Designing a minibinder for the G domain of the GTPase Era

Target, the Era G domain from Buchnera aphidicola subsp. Schizaphis graminum: YCGYIAIVGKPNVGKSTLINEIIENEISITSKKKNTTQKNILGIKTKQLHQFIYVDTPGIYLNNEKDDSFKIIKSSILILFIVDRTVWKTDDEIVLNKIKKNKIPIICVINKIDKILDKSIILPHINFLLKKINPIEIIPISAKKRENIVLLENLIYPYLPN

Starting binder, 63 residues: QSLMEKFLKEFETKFKKYFKKKNEGESNSEEVKEIEELLEKYEKKGVRFIRSFYAIIKFIIKN

The predicted pose of the binder on its target:
């Protein structure tokens, strides 16, 4: 079976870094999009009978209605919504409002946790994100330091139809 | 919703004590044990995101 996992988030939240770390942790790594004519594919990961097609959605942030990003979201089985540390800005709100309409399950990924200096604000911020996004899962990671990447993959796996 | 709100409120209280001792340079191993016990309590009650909360809590107390 094959399923699209849409990667969304404002610029510089670490989307590319996260995908690279996920791809490097698999035995069946497909090279970057050099082997495909599909422009938004960031990587393909195969594990057993499942294929995880990670797709970039820059048109969601740029509000380009003709971009393939909107079509990709509608075809997705799962959305990874990447947010930055304990920061929520207007750009995050714009992205959320556009993906929420599709009723596709959202995993909220808090990236760059290794850069959070005041850890006392993490739990209040998570409470805020839970209410704002209503995700099916929320997880702190550091793509740069490879923290919790395996846990993220384990949270994704049950949502891949077999 | 009520279970998750209870969970977060109780953890906020435990972490306030934990951070106070950490900032004062005191041993906080007892506070860590209390936090871990609270996680087990809410895991048995079926709180959402329990695996993620283990990861979150572990990250917070690691340093």
């Amino acid at each position: 079976y094959c399923g699209y996992i849409a990667i969304v988030g404002k610029p510089n939240v670490g989307k590319s870094t996260l995908i690279n770390e996920i791809i490097e942790n698999e035995i069946s790594i497909t090279s970057k999009k050099k082997n495909t004519t599909q422009k938004n594919i960031l990587g393909i990961k195969t594990k057993q009978l499942h294929q995880f097609i990670y797709v970039d959605t820059p048109g969601i942030y740029l509000n380009n209605e003709k971009d393939d990003s909107f079509k990709i979201i509608k075809s997705s089985i799962l959305i990874l919504f990447i947010v930055d540390r304990t920061v929520w800005k207007t750009d995050d709100e714009i992205v959320l409002n556009k993906i929420k309409k599709n009723k596709i399950p959202i995993i909220c990924v808090i990236n760059k946790i290794d850069k959070i200096l005041d850890k006392s604000i993490i739990l209040p911020h998570i409470n805020f994100l839970l209410k704002k996004i209503n995700p099916i899962e929320i997880i702190p990671i550091s793509a740069k330091k490879r923290e919790n990447i395996v846990l993220l993959e384990n949270l994704i796996y049950p949502y891949l139809p077999n | 919703q009520s279970l998750m709100e209870k969970f977060l409120k109780e953890f906020e209280t435990k972490f306030k004590k934990y951070f106070k001792k950490k900032n004062e340079g005191e041993s906080n191993s007892e506070e860590v044990k209390e936090i871990e016990e609270l996680l087990e309590k809410y895991e048995k009650k079926g709180v959402r995101f329990i695996r993620s909360f283990y990861a979150i809590i572990k990250f917070i107390i690691k340093n």

The site is a largely hydrophobic surface formed by the target's helix around K119 to L130, its strand from E137 to P140, and nearby residues such as I113. The binder's first helix lays L8, F15 and F19 along the target helix. A binder loop supplies R48 and F49 near the strand, and the third helix adds S52, F53, I56, F59 and I60. All structures and binding outcomes here are computer predictions, not measurements.

1. Q: How does the starting design fare with F19D and F49W? A: It ranks worse. Binder F19 rests against target K119 and S120, whereas D19 only grazes S120. F49 fits against target L130 and I136 to I138, but the larger W49 makes only faint contact. The binder shifts, and although R48 gains a salt bridge to target E137, the lost packing probably matters more.

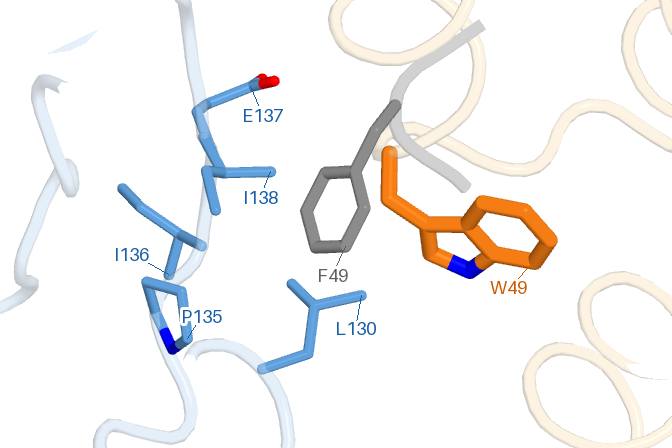
F49W beside target L130 and P135 to I138, with the old side chain gray, the new one orange and target residues blue. Only one of the repeated predictions is pictured each time, with dashes for its possible hydrogen bonds; the text goes by what most predictions agree on, which may be fewer bonds.

2. Q: What happens with A55Y and N63W? A: The variant ranks far worse. Binder A55 only brushes target N148 and L151, as the terminal N63 does target K119. With large aromatics at both positions, no reliable complex is predicted. Tyrosine may crowd a space that suits alanine, but such light contacts leave the cause unclear.

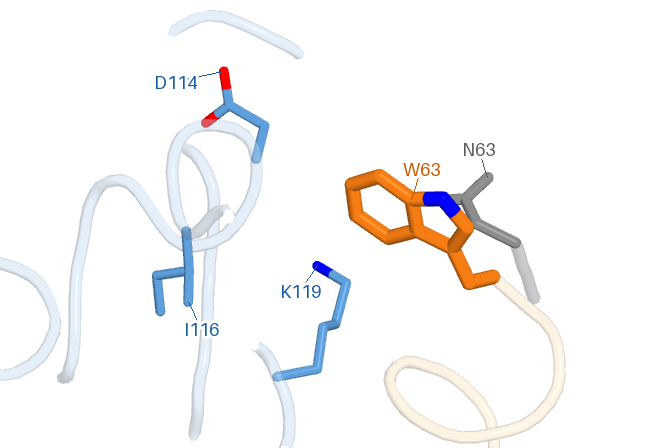
N63W with target D114, I116 and K119.

3. Q: What do R48V, S52R and F53Y do together? A: They rank far worse. Binder R48 and S52 originally hydrogen-bond to the target backbone at P135 and I138, respectively, while F53 lies against target L123 and I126. The variant has no dependable placement. Arginine may be too long to replace a serine so close to the strand, though any of the substitutions could contribute.

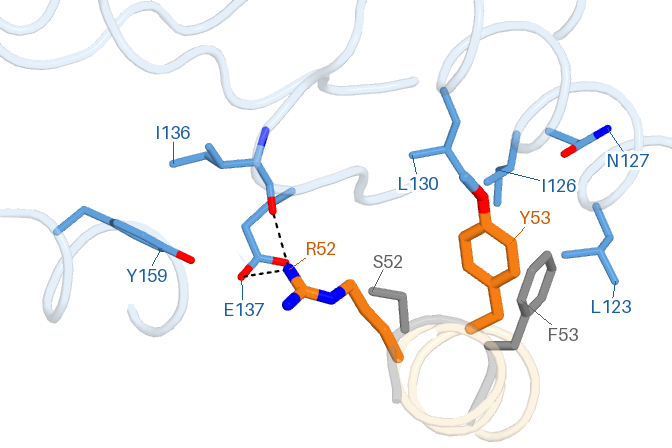
S52R and F53Y, with the old binder laid onto the new pose, near target L123, I126, L130 and E137.

4. Q: And if S52R comes with R48P and F59W? A: This also ranks far worse. Both side chains that bond to the target backbone are again replaced, and the ring lying against target I113, K119 and I122 grows larger. The binder's position becomes uncertain. Changes at 48 and 52 are common to this variant and the previous one, which makes them suspects without isolating either.

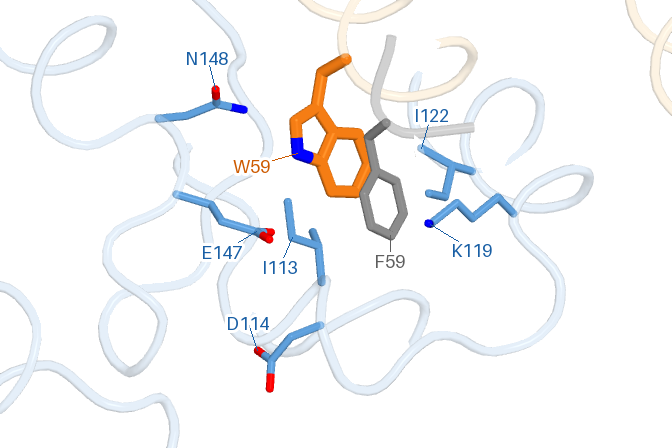
F59W among target I113, K119, I122 and E147.

5. Q: Where do F49E and I56V leave the design? A: It ranks far worse. Glutamate puts a charge where binder F49 covers target L130, I136 and I138, and valine shortens the side chain that meets target I126 and P140. No convincing complex remains, plausibly because two central hydrophobic contacts are weakened at once.

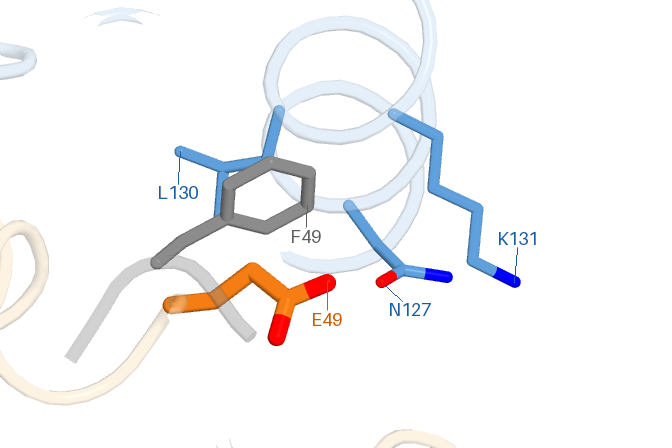
F49E, with the old binder laid onto the new pose, alongside target N127, L130 and K131.

6. Q: What is the effect of M4F, F15S and R51T? A: The result ranks worse. Binder F4 and T51 make closer contact than their predecessors with target L130 and L151, respectively. However, S15 scarcely reaches target L123, which F15 covers, and binder F49, F53 and I60 each lose some packing. Gains at the edge seem not to repay a loosened center.

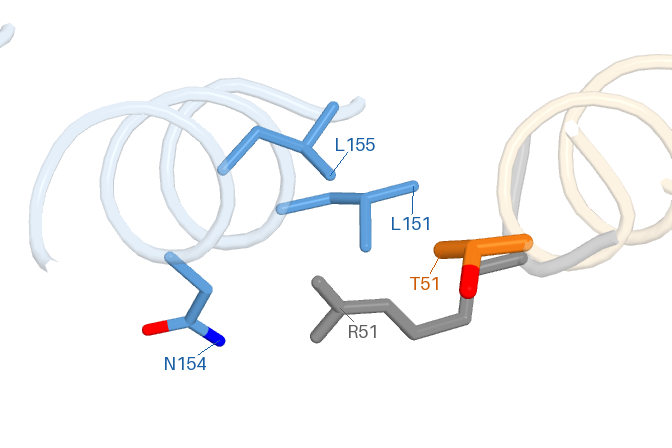
R51T next to target L151, N154 and L155.

7. Q: How do R51P, A55I and F59W compare with the start? A: They rank far worse, so the start remains the best design so far. Binder R51 and A55 lie loosely near target L151, while F59 is well packed against target I113, K119 and I122. The variant cannot be placed reliably. Proline may distort the beginning of the third helix, or isoleucine may crowd position 55.

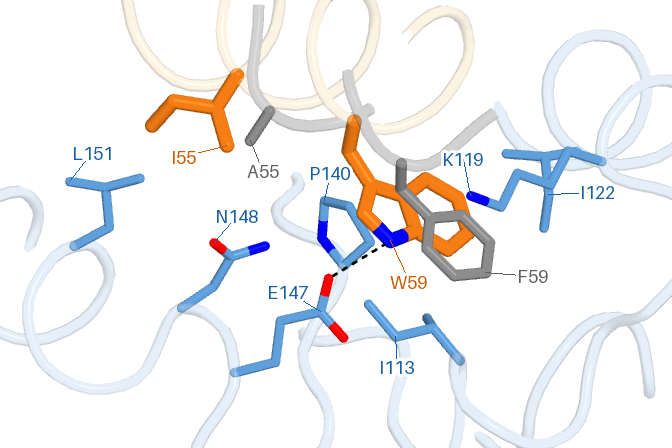
F59W and A55I with target I113, K119, I122, N148 and L151.

8. Q: What comes of F49Y, R51W and I57Y? A: This variant ranks better, and all three substitutions carry forward. Binder Y49 keeps the packing of F49 and adds a hydrogen bond to the backbone of target P135. W51 only skims target L151, Y57 has no stable target contact, and F53 loosens from target I126. The added bond is the likeliest benefit, although binder F11 also gains contact with target L123.

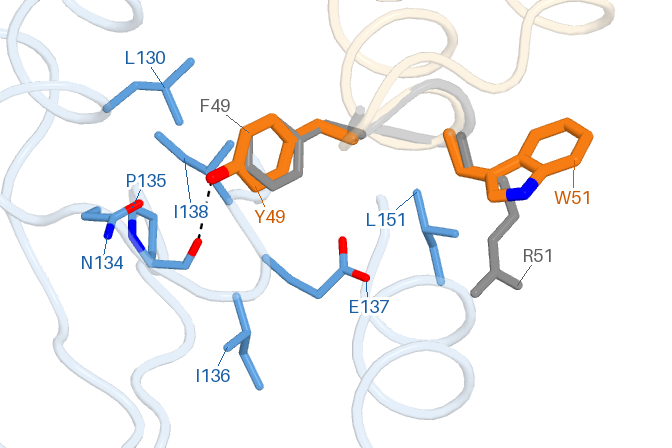
F49Y and R51W with target L130, P135, I138 and L151.

9. Q: How does the best design so far respond to F11Y, F15L and F59W? A: The variant ranks far worse, with no trustworthy bound arrangement. Binder F11 and F15 both press on target L123, so adding a hydroxyl to one and shrinking the other may spoil its hydrophobic cover. The effect of enlarging F59, beside target I122, cannot be separated out.

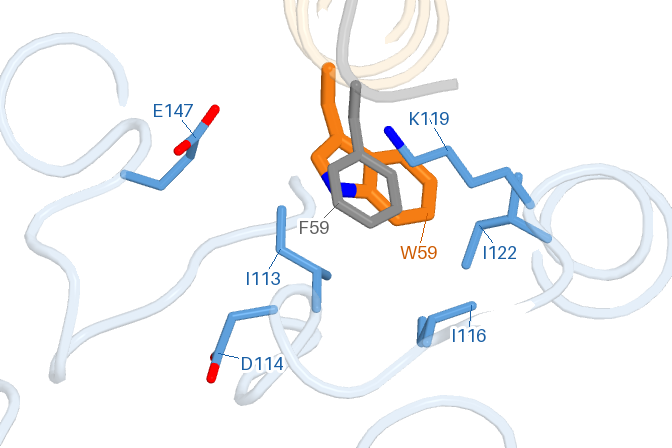
F59W near target I113, I116, K119 and I122.

10. Q: What about F19W, S52M and F59Q? A: These rank far worse, leaving the binder's placement unresolved. Methionine cannot reproduce the hydrogen bond from the S52 hydroxyl to the backbone of target I138. Glutamine offers a polar group to target I113 and I122 in place of a ring, and W19 adds bulk by target K119 and S120. Each could be costly.

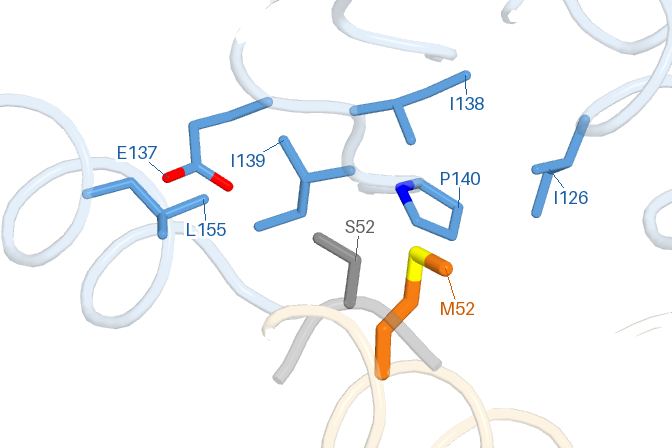
S52M beside target I126 and E137 to P140.

11. Q: How do L8N, F11Y and S52I fare? A: Together they rank far worse. N8 and Y11 add polarity where the original residues face target L130 and L123, while I52 replaces the hydroxyl bonded to target I138 with a branched hydrocarbon. No credible complex emerges, which fits a need for serine at 52 without proving it.

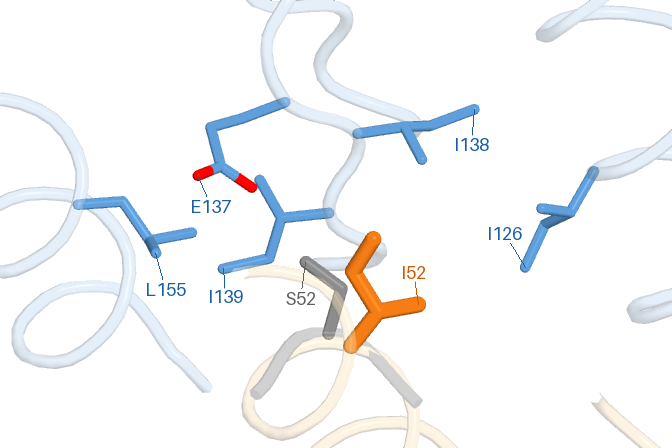
S52I with target I126, E137, I138 and I139.

12. Q: What follows from R48D, Y49V and F59Y? A: The design ranks far worse and lacks a well-defined position on the target. Binder R48 hydrogen-bonds to target N134 and P135, and Y49 spans target L130 and I136 to I138. Valine is probably too short for that role. The charge reversal at 48 and a new hydroxyl near target I113 and I122 may add to the cost.

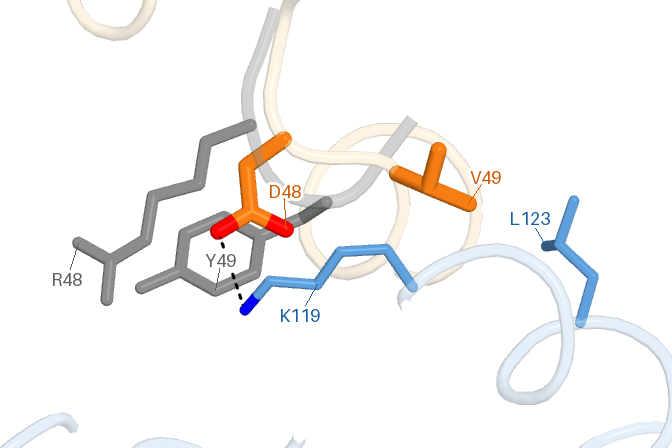
Y49V and R48D, with the old binder laid onto the new pose, near target K119 and L123.

13. Q: What happens with F11L, F53K and I56K? A: This combination ranks far worse. Binder I56 sits against target I126 and P140, with F53 close to target I126 and L130, so the lysines would bring charge onto a nonpolar surface. That probably explains why no reliable complex is found, though L11 also removes a ring from target L123.

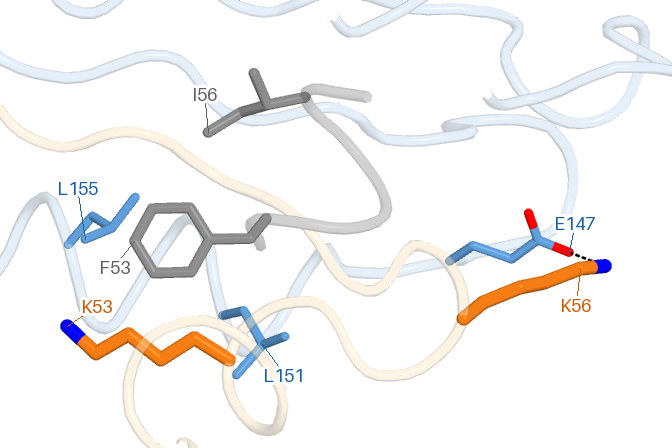
I56K and F53K, with the old binder laid onto the new pose, alongside target E147, L151 and L155.

14. Q: What do R48K and Y49M do? A: The pair ranks better and joins the best design so far. Binder K48 makes no lasting contact, and the loop's hydrogen bonds to target N134 and P135 disappear. M49 nestles against target L130 and P135 to E137, while binder S52 gains a hydrogen bond to target E137. Flexible methionine may help the loop settle; evidently neither a ring at 49 nor the old loop bonds are required.

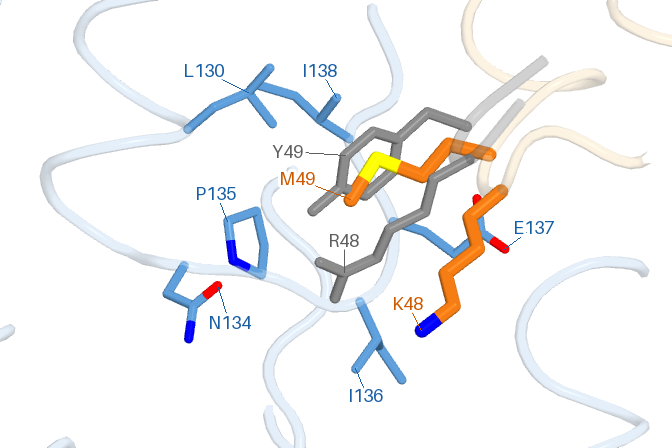
Y49M and R48K beside target L130 and N134 to I138.

15. Q: What is the result of E12F, F59W and N63D? A: The variant ranks better, and all three substitutions are kept. F12 gives up the hydrogen bond from E12 to target N127 but lies against both N127 and L123. Like F59, W59 contacts target I113, I116, K119 and I122. A backbone hydrogen bond with target K119 now involves position 59 instead of 63, where aspartate makes little contact. Extra cover on target L123 may help, but no substitution is tested alone.

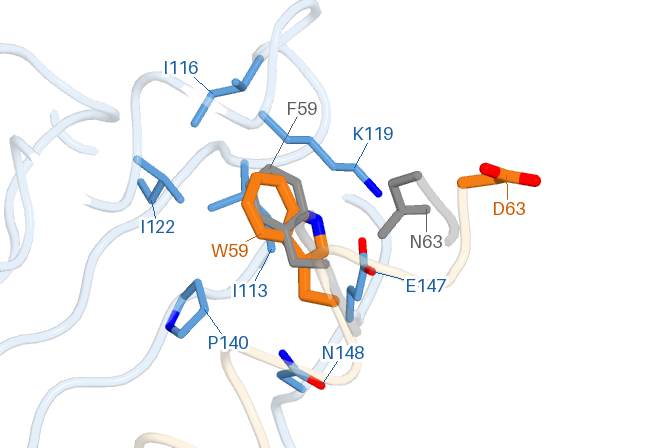
F59W and N63D with target I113, I116, K119 and I122.

Variant 15 is the best overall, ranking far better than the start with a confidently predicted interface. Relative to the start, it carries E12F, R48K, F49M, R51W, I57Y, F59W and N63D.

Final binder: QSLMEKFLKEFFTKFKKYFKKKNEGESNSEEVKEIEELLEKYEKKGVKMIWSFYAIYKWIIKD

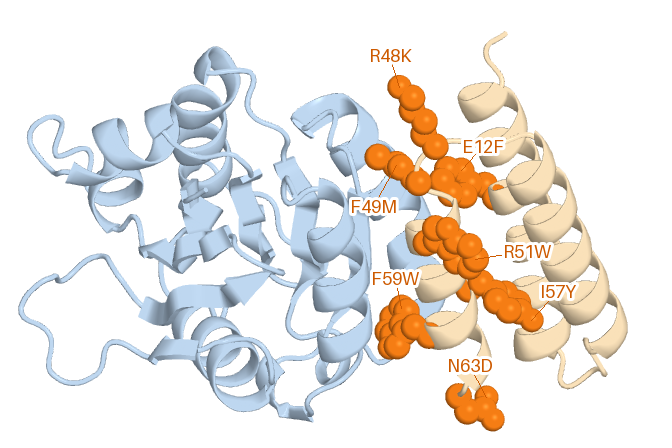
The whole final complex, with the target pale blue, the binder pale orange and side chains that differ from the start as orange spheres.

For this target, the predictions favor broad hydrophobic coverage. On the binder's first helix, F11, F12 and F15 surround target L123, with L8 on target L130 and F19 on target K119 and S120. On the third helix, F53, I56 and I60 cover target I122, L123, I126 and P140. Position 59 suits an aromatic ring, either phenylalanine or tryptophan: F59W appears in three poorly ranked variants but also in the best, so its companions matter.

Beside the target strand, the predictions favor methionine at binder position 49, with tyrosine or phenylalanine also accommodated. They also favor a small hydrogen-bonding serine at 52, facing target E137 and I138; every variant replacing it ranks far worse, though always with other substitutions. At the edge, binder K62 forms a salt bridge with target E147.

Since all substitutions come in groups, what to avoid is an inference: charge at binder positions 19, 49, 53 or 56, polar replacements at 8, 11, 15 or 59, valine or tryptophan at 49, and added bulk at 52 or 55.